Designing an antibody Fv against an AraC/XylS-type helix-turn-helix protein

This site posed a mixed chemical problem: a binder had to cover exposed hydrophobic side chains on a helix while satisfying the asparagines and charges around them. The target was an HTH araC/xylS-type domain-containing protein from Chitinophagaceae. All structures and binding effects here were predicted, and none were measured.

Target: MQIRIRKTDLEKSRHAKAPSVIPLKDKDLETAREIKAFLDKTYSVHHSCDDLVKKFGMNKLKLKTAFKAVSNTSLHEYVTRVRIENAKVLLENTNRTIADIAKKVGLHKTNFIKQFKHYTGKTPTEWRNNPDLIDLAWERSGS

Starting Fv: VH: QVQLQQSDAELVKPGASVKISCKASGYSIYKYATHWAKQKPEQGLEWIGYIFLFEDEIKYNEKFKGKATLTADKSSSTAYMQLNSLTSEDSAVYFCKRGRYGHWGQGTTLTVSS VL: DIQMTQSPASLSVSVGETVTITCRASENVGTWLAWYQQKQGKSPQLLVYAVSTLADGVPSRFSGSGSGTQYSLKINSLQSEDFGSYYCQHSYNDPYTFGGGTRLEIK

Numbering is sequential along each chain, rather than by an antibody scheme. Binder residues are marked heavy or light, and unmarked residues are the target's. Each mutant was built on the best design so far and compared with it.

1. Light D56Y replaced a CDR-L2 aspartate that grazed Leu136, Ala137 and Trp138. Taken on its own, it appeared neutral for predicted binding and was dropped. The tyrosine only brushed Trp138, probably too peripheral a contact to matter.

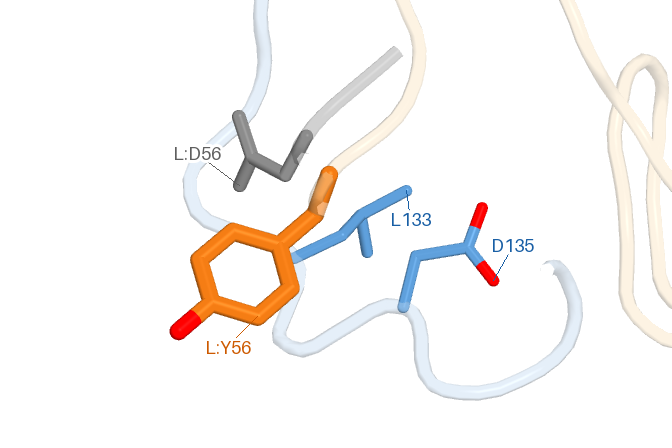
Light D56Y near Leu133 and Asp135, with the old side chain gray, the new one orange and target residues blue. Dashes in these pictures mark polar contacts in a single prediction; the discussion ignores those that don't recur across predictions.

2. Heavy R98I, R100S and Y101M altered CDR-H3. Heavy Arg98 had no stable contact, heavy Tyr101 grazed Leu136, and heavy Arg100 hydrogen-bonded to Asn95 and the Glu92 and Thr94 backbones. With these mutations, binding was expected to be poorer. The pose shifted and the methionine packed on Leu136, but the serine merely brushed Glu92. The lost hydrogen bonds were a plausible cause.

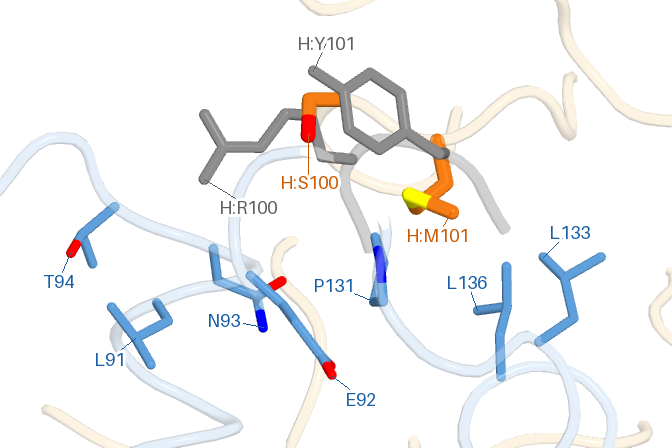
Heavy R100S and Y101M with Glu92, Thr94 and Leu136.

3. Heavy F54Y came with light D56E and S91G. Heavy Phe54 lay against Asn86, Val89 and Leu90, light Asp56 was peripheral, and the light Ser91 backbone bonded to Asn95. Once these were introduced, predicted binding weakened. The tyrosine kept its packing and added hydrogen bonds to Tyr43 and Asn86, and the glycine kept the backbone bond. Heavy Glu55 lost its Lys104 salt bridge, which may have contributed.

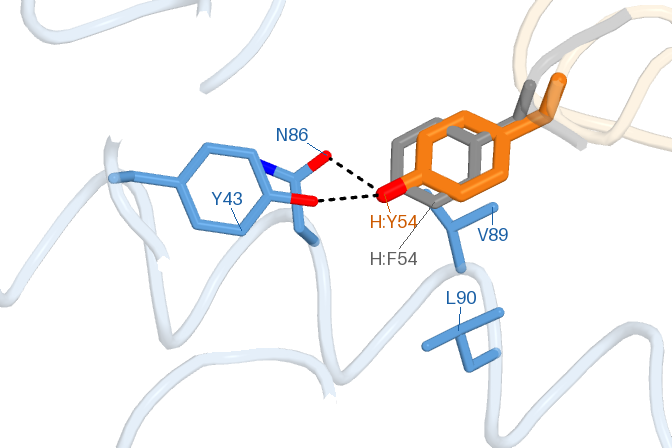
Heavy F54Y with Tyr43, Asn86, Val89 and Leu90.

4. Heavy E55G and R98K were combined with light N93L. Heavy Glu55 touched Leu90 and salt-bridged Arg96 and Lys104, heavy Arg98 was unengaged, and light Asn93 grazed Asn95. The prediction placed this mutant below the best design so far. The lysine paired with Asp135, but the glycine contacted nothing, so the basic patch had probably been left short of a partner.

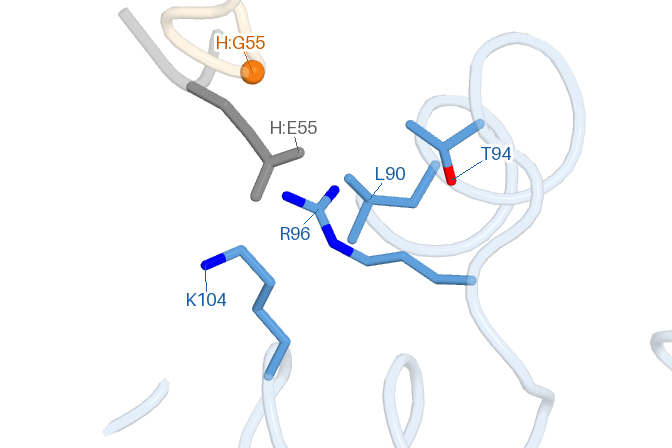
Heavy E55G with Leu90, Arg96 and Lys104.

5. Light Y96F removed the hydroxyl from a CDR-L3 tyrosine that skimmed Asn95. Basically, it pushed predicted binding nowhere. The phenylalanine made no lasting contact, suggesting that the original touch was worth little.

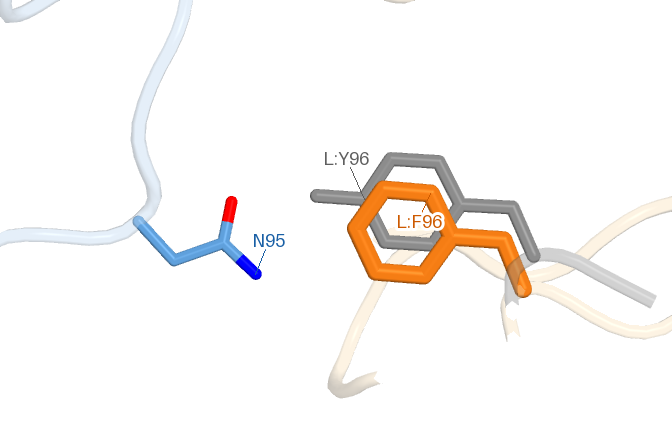
Light Y96F beside Asn95.

6. Light A50S added a hydroxyl to a CDR-L2 alanine resting on Asn129. The computed verdict was neutral. The serine kept that packing and hydrogen-bonded to the Asn129 backbone, perhaps only replacing a bond to water.

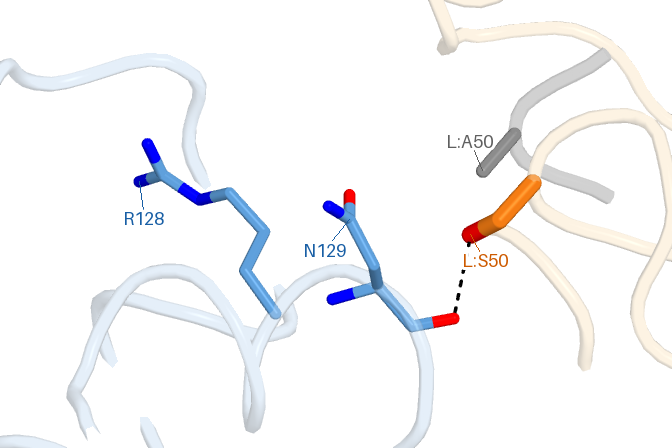
Light A50S with Arg128 and Asn129.

7. Heavy R100S alone shortened the arginine that bonded to Glu92, Thr94 and Asn95 and sat near the like-charged Arg128. Taken on its own, it appeared to disfavor modelled binding. The serine only grazed Glu92 and Asn93, and light Ser91 lost its Asn95 bond, as in mutant 2. Losing these bonds without replacement apparently outweighed any relief of charge repulsion.

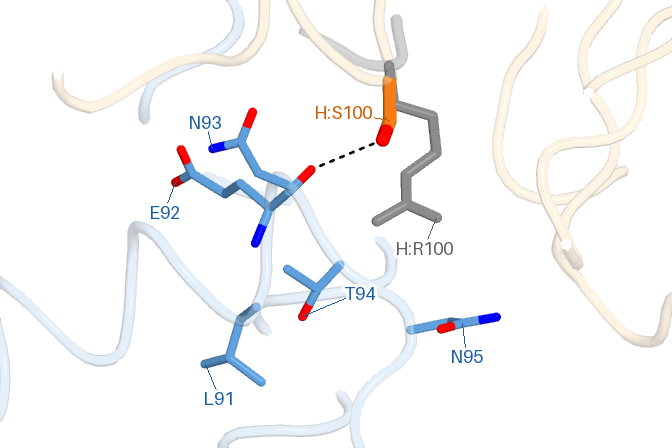
Heavy R100S with Glu92, Asn93, Thr94 and Asn95.

8. Heavy R98K alone changed an arginine with no stable target contact. With this mutation, binding was predicted to be comparable. The lysine again salt-bridged Asp135, evidently to little effect, which pointed suspicion for mutant 4 toward its other mutations.

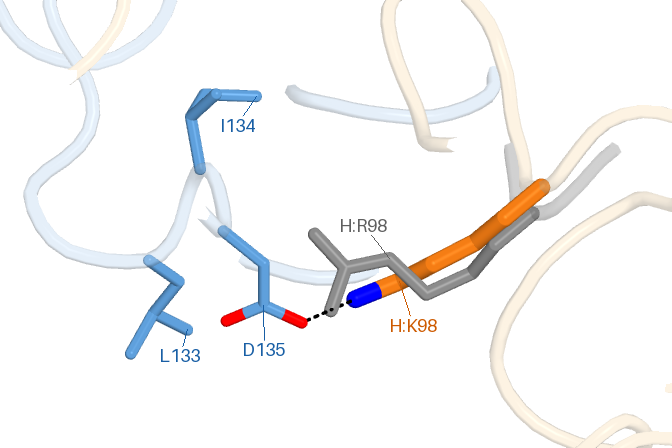
Heavy R98K with Leu133, Ile134 and Asp135.

9. Heavy F54L and Y101F came with light Y49F. These positions had respectively covered Asn86, Val89 and Leu90, grazed Leu136, and hydrogen-bonded to Asn130 from the framework. Once they were changed, the Fv became a far weaker binder in the prediction. No reliable pose emerged, so contacts could not explain the drop.

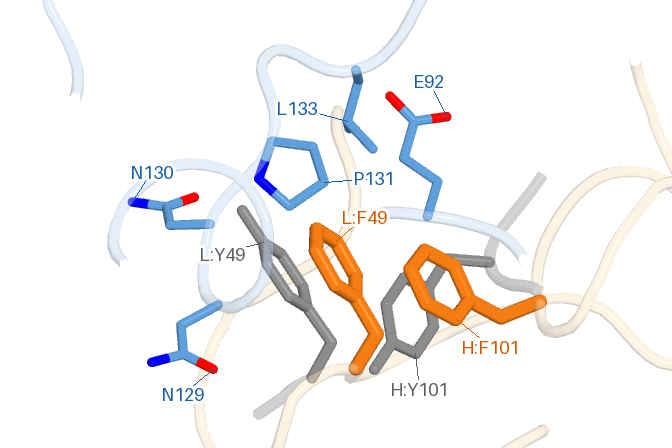
Light Y49F and heavy Y101F with Glu92, Asn130 and Pro131.

10. Heavy F54Y returned with heavy Y101N and H103A. Heavy Phe54 covered Val89 and Leu90, while the other two lightly touched the Leu136 area. This mutant was computed to fall below the best design so far. The tyrosine again bonded to Tyr43 and Asn86, the asparagine made no stable contact, and the alanine brushed Leu136. Burying a hydroxyl may have cost more than it returned, though heavy F54Y was never isolated.

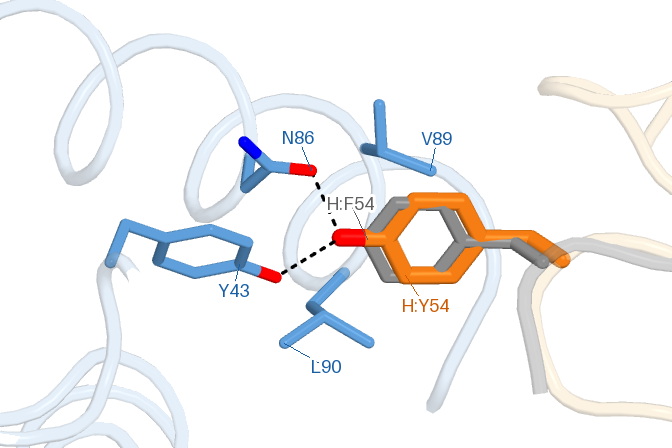
Heavy F54Y with Tyr43, Asn86, Val89 and Leu90.

11. Heavy F52I and F54L came with light D56E at the periphery. Heavy Phe52 packed against Val89, Asn93 and Thr94, next to heavy Phe54 in CDR-H2. Basically, these mutations pushed predicted binding sharply downward, and again no dependable pose was found. Heavy F54L was shared with mutant 9, hinting that smaller, branched side chains could not replace a broad ring here.

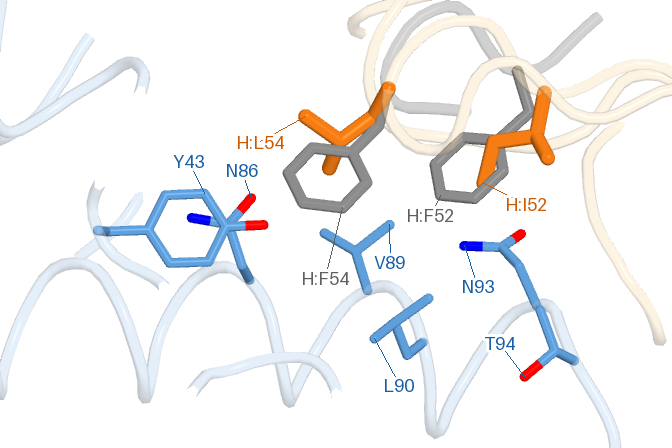
Heavy F52I and F54L with Asn86, Val89, Leu90, Asn93 and Thr94.

12. Heavy K31Y replaced a CDR-H1 lysine that lay on Val89 and bonded to Asn93 through its backbone. The predicted verdict was favorable, and this became the best design so far. The tyrosine made the same contacts, so these alone did not explain the gain. A rigid ring may simply have covered the valine better than a flexible, charged chain.

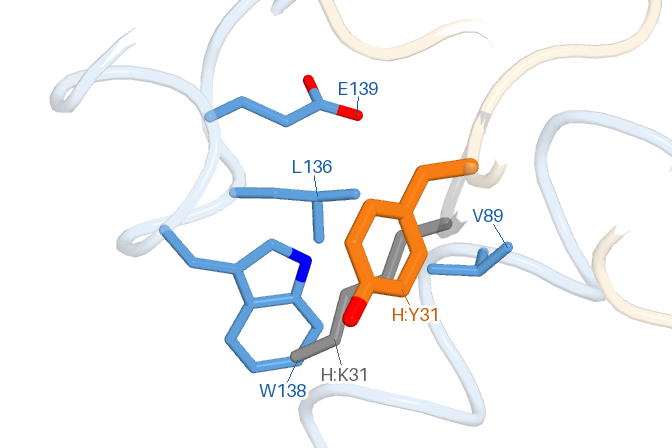
Heavy K31Y with Val89, Leu136, Trp138 and Glu139.

13. Heavy R100G, on the heavy K31Y background, removed a side chain now bonded to Asn95 and the Thr94 backbone. Taken on its own, it appeared neutral for computed binding and was not kept. The pose shifted, the glycine backbone bonded to Glu92 and Asn93, and heavy Tyr32 reached Arg140, although light Tyr49 lost Asn130. Unlike serine earlier, glycine seemed to find replacement bonds.

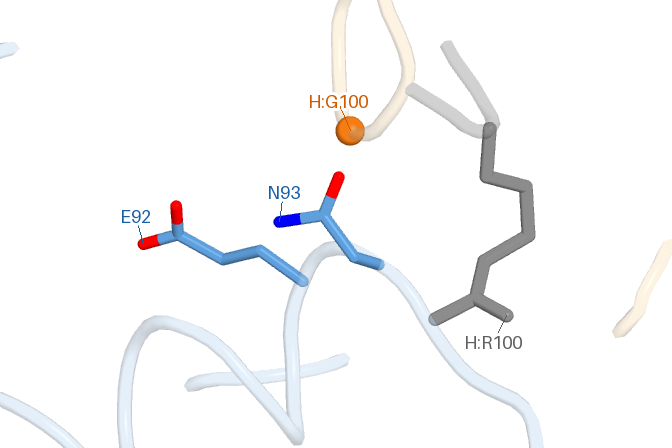
Heavy R100G with Glu92 and Asn93, the old binder overlaid on the new pose.

14. Heavy S28N, A33T and Y101R came together. Heavy Ser28 and Tyr101 had no stable contacts here, and the heavy Ala33 backbone bonded to Asn93. With these mutations, binding was expected to be better, and all three were carried forward. In a shifted pose, the asparagine grazed Glu139 and Gly142, the threonine added packing and a hydrogen bond to Asn93, and the new arginine salt-bridged Glu92 and lay on Pro131. Together these probably outweighed the bonds lost from heavy Arg100 to Thr94 and Asn95 and from light Tyr49 to Asn130.

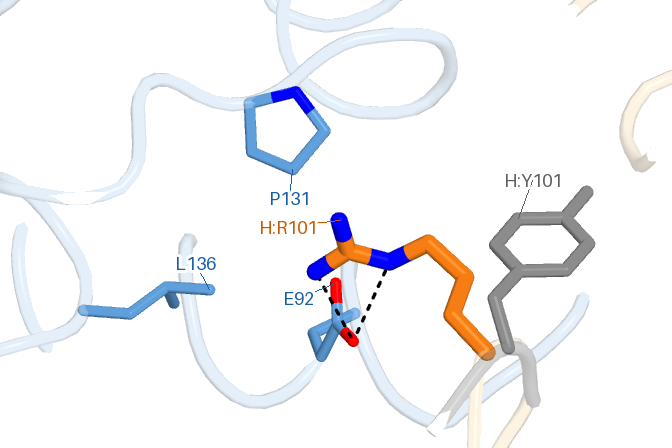
Heavy Y101R with Glu92, Pro131 and Leu136.

15. Heavy Y32F and F54D came with light T53N. Heavy Tyr32 packed on Glu92 and Glu139 and hydrogen-bonded to the latter, heavy Phe54 covered Val89 and Leu90, and light Thr53 skimmed Asn129. Once these were introduced, modelled binding became far weaker. The new phenylalanine lay on Leu136 instead, and the aspartate hardly reached Val89. The asparagine's bond to the Asn129 backbone did not compensate. A carboxylate facing hydrophobic side chains was a likely liability, as was the missing hydroxyl.

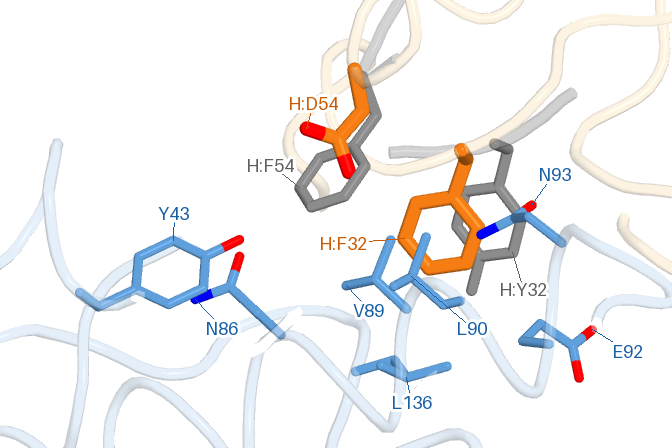
Heavy Y32F and F54D with Val89, Leu90, Glu92 and Leu136.

16. Heavy E55T came with light D56Y and S91H. Heavy Glu55 paired with Arg96 and Lys104, light Asp56 grazed Leu133, and light Ser91 bonded to Asn95. The prediction put this mutant level with the best design so far, which stood. The threonine brushed Leu90 and Arg96, the histidine brushed Asn95, and the tyrosine was unengaged. Heavy Glu57 took up a salt bridge with Arg96, perhaps offsetting the losses.

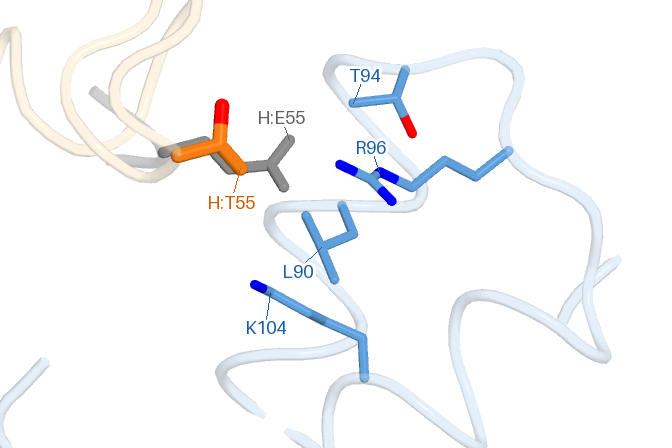
Heavy E55T with Leu90, Arg96 and Lys104.

The overall best was mutant 14, carrying heavy S28N, K31Y, A33T and Y101R. It was predicted to bind far better than the start, with a confidently modelled interface. There, heavy Tyr31 also reached Met1, Gln2, Trp138 and Glu139, and heavy Arg100 joined heavy Arg101 in pairing with Glu92.

Final Fv: VH: QVQLQQSDAELVKPGASVKISCKASGYNIYYYTTHWAKQKPEQGLEWIGYIFLFEDEIKYNEKFKGKATLTADKSSSTAYMQLNSLTSEDSAVYFCKRGRRGHWGQGTTLTVSS VL: DIQMTQSPASLSVSVGETVTITCRASENVGTWLAWYQQKQGKSPQLLVYAVSTLADGVPSRFSGSGSGTQYSLKINSLQSEDFGSYYCQHSYNDPYTFGGGTRLEIK

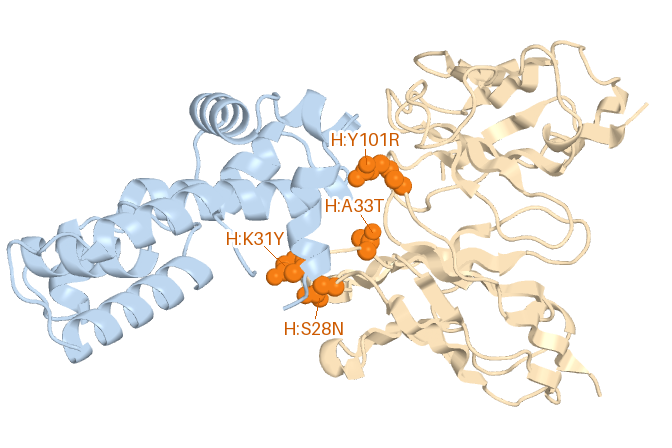
The final complex, with the target pale blue, the binder pale orange and mutated side chains as orange spheres.

Overall, the predictions favored aromatic cover around Val89 and Leu90, from heavy Tyr31, Phe52 and Phe54. The best design also met Asn93 with heavy Thr33, Glu92 with arginines at heavy 100 and 101, and Glu139 with heavy Tyr32. Arg96 seemed to want an acidic partner, at heavy 55 or possibly 57. The light chain supplied Trp32 against Asn95 and Arg128, plus backbone bonds to Asn95 from light 91 and 92.

The predictions argued against serine at heavy 100 and against replacing the CDR-H2 phenylalanines, although those rings were only ever changed alongside other residues. Peripheral changes at light 50, 56 and 96 or heavy 98 brought no predicted gain on their own, even when they added a hydrogen bond or salt bridge.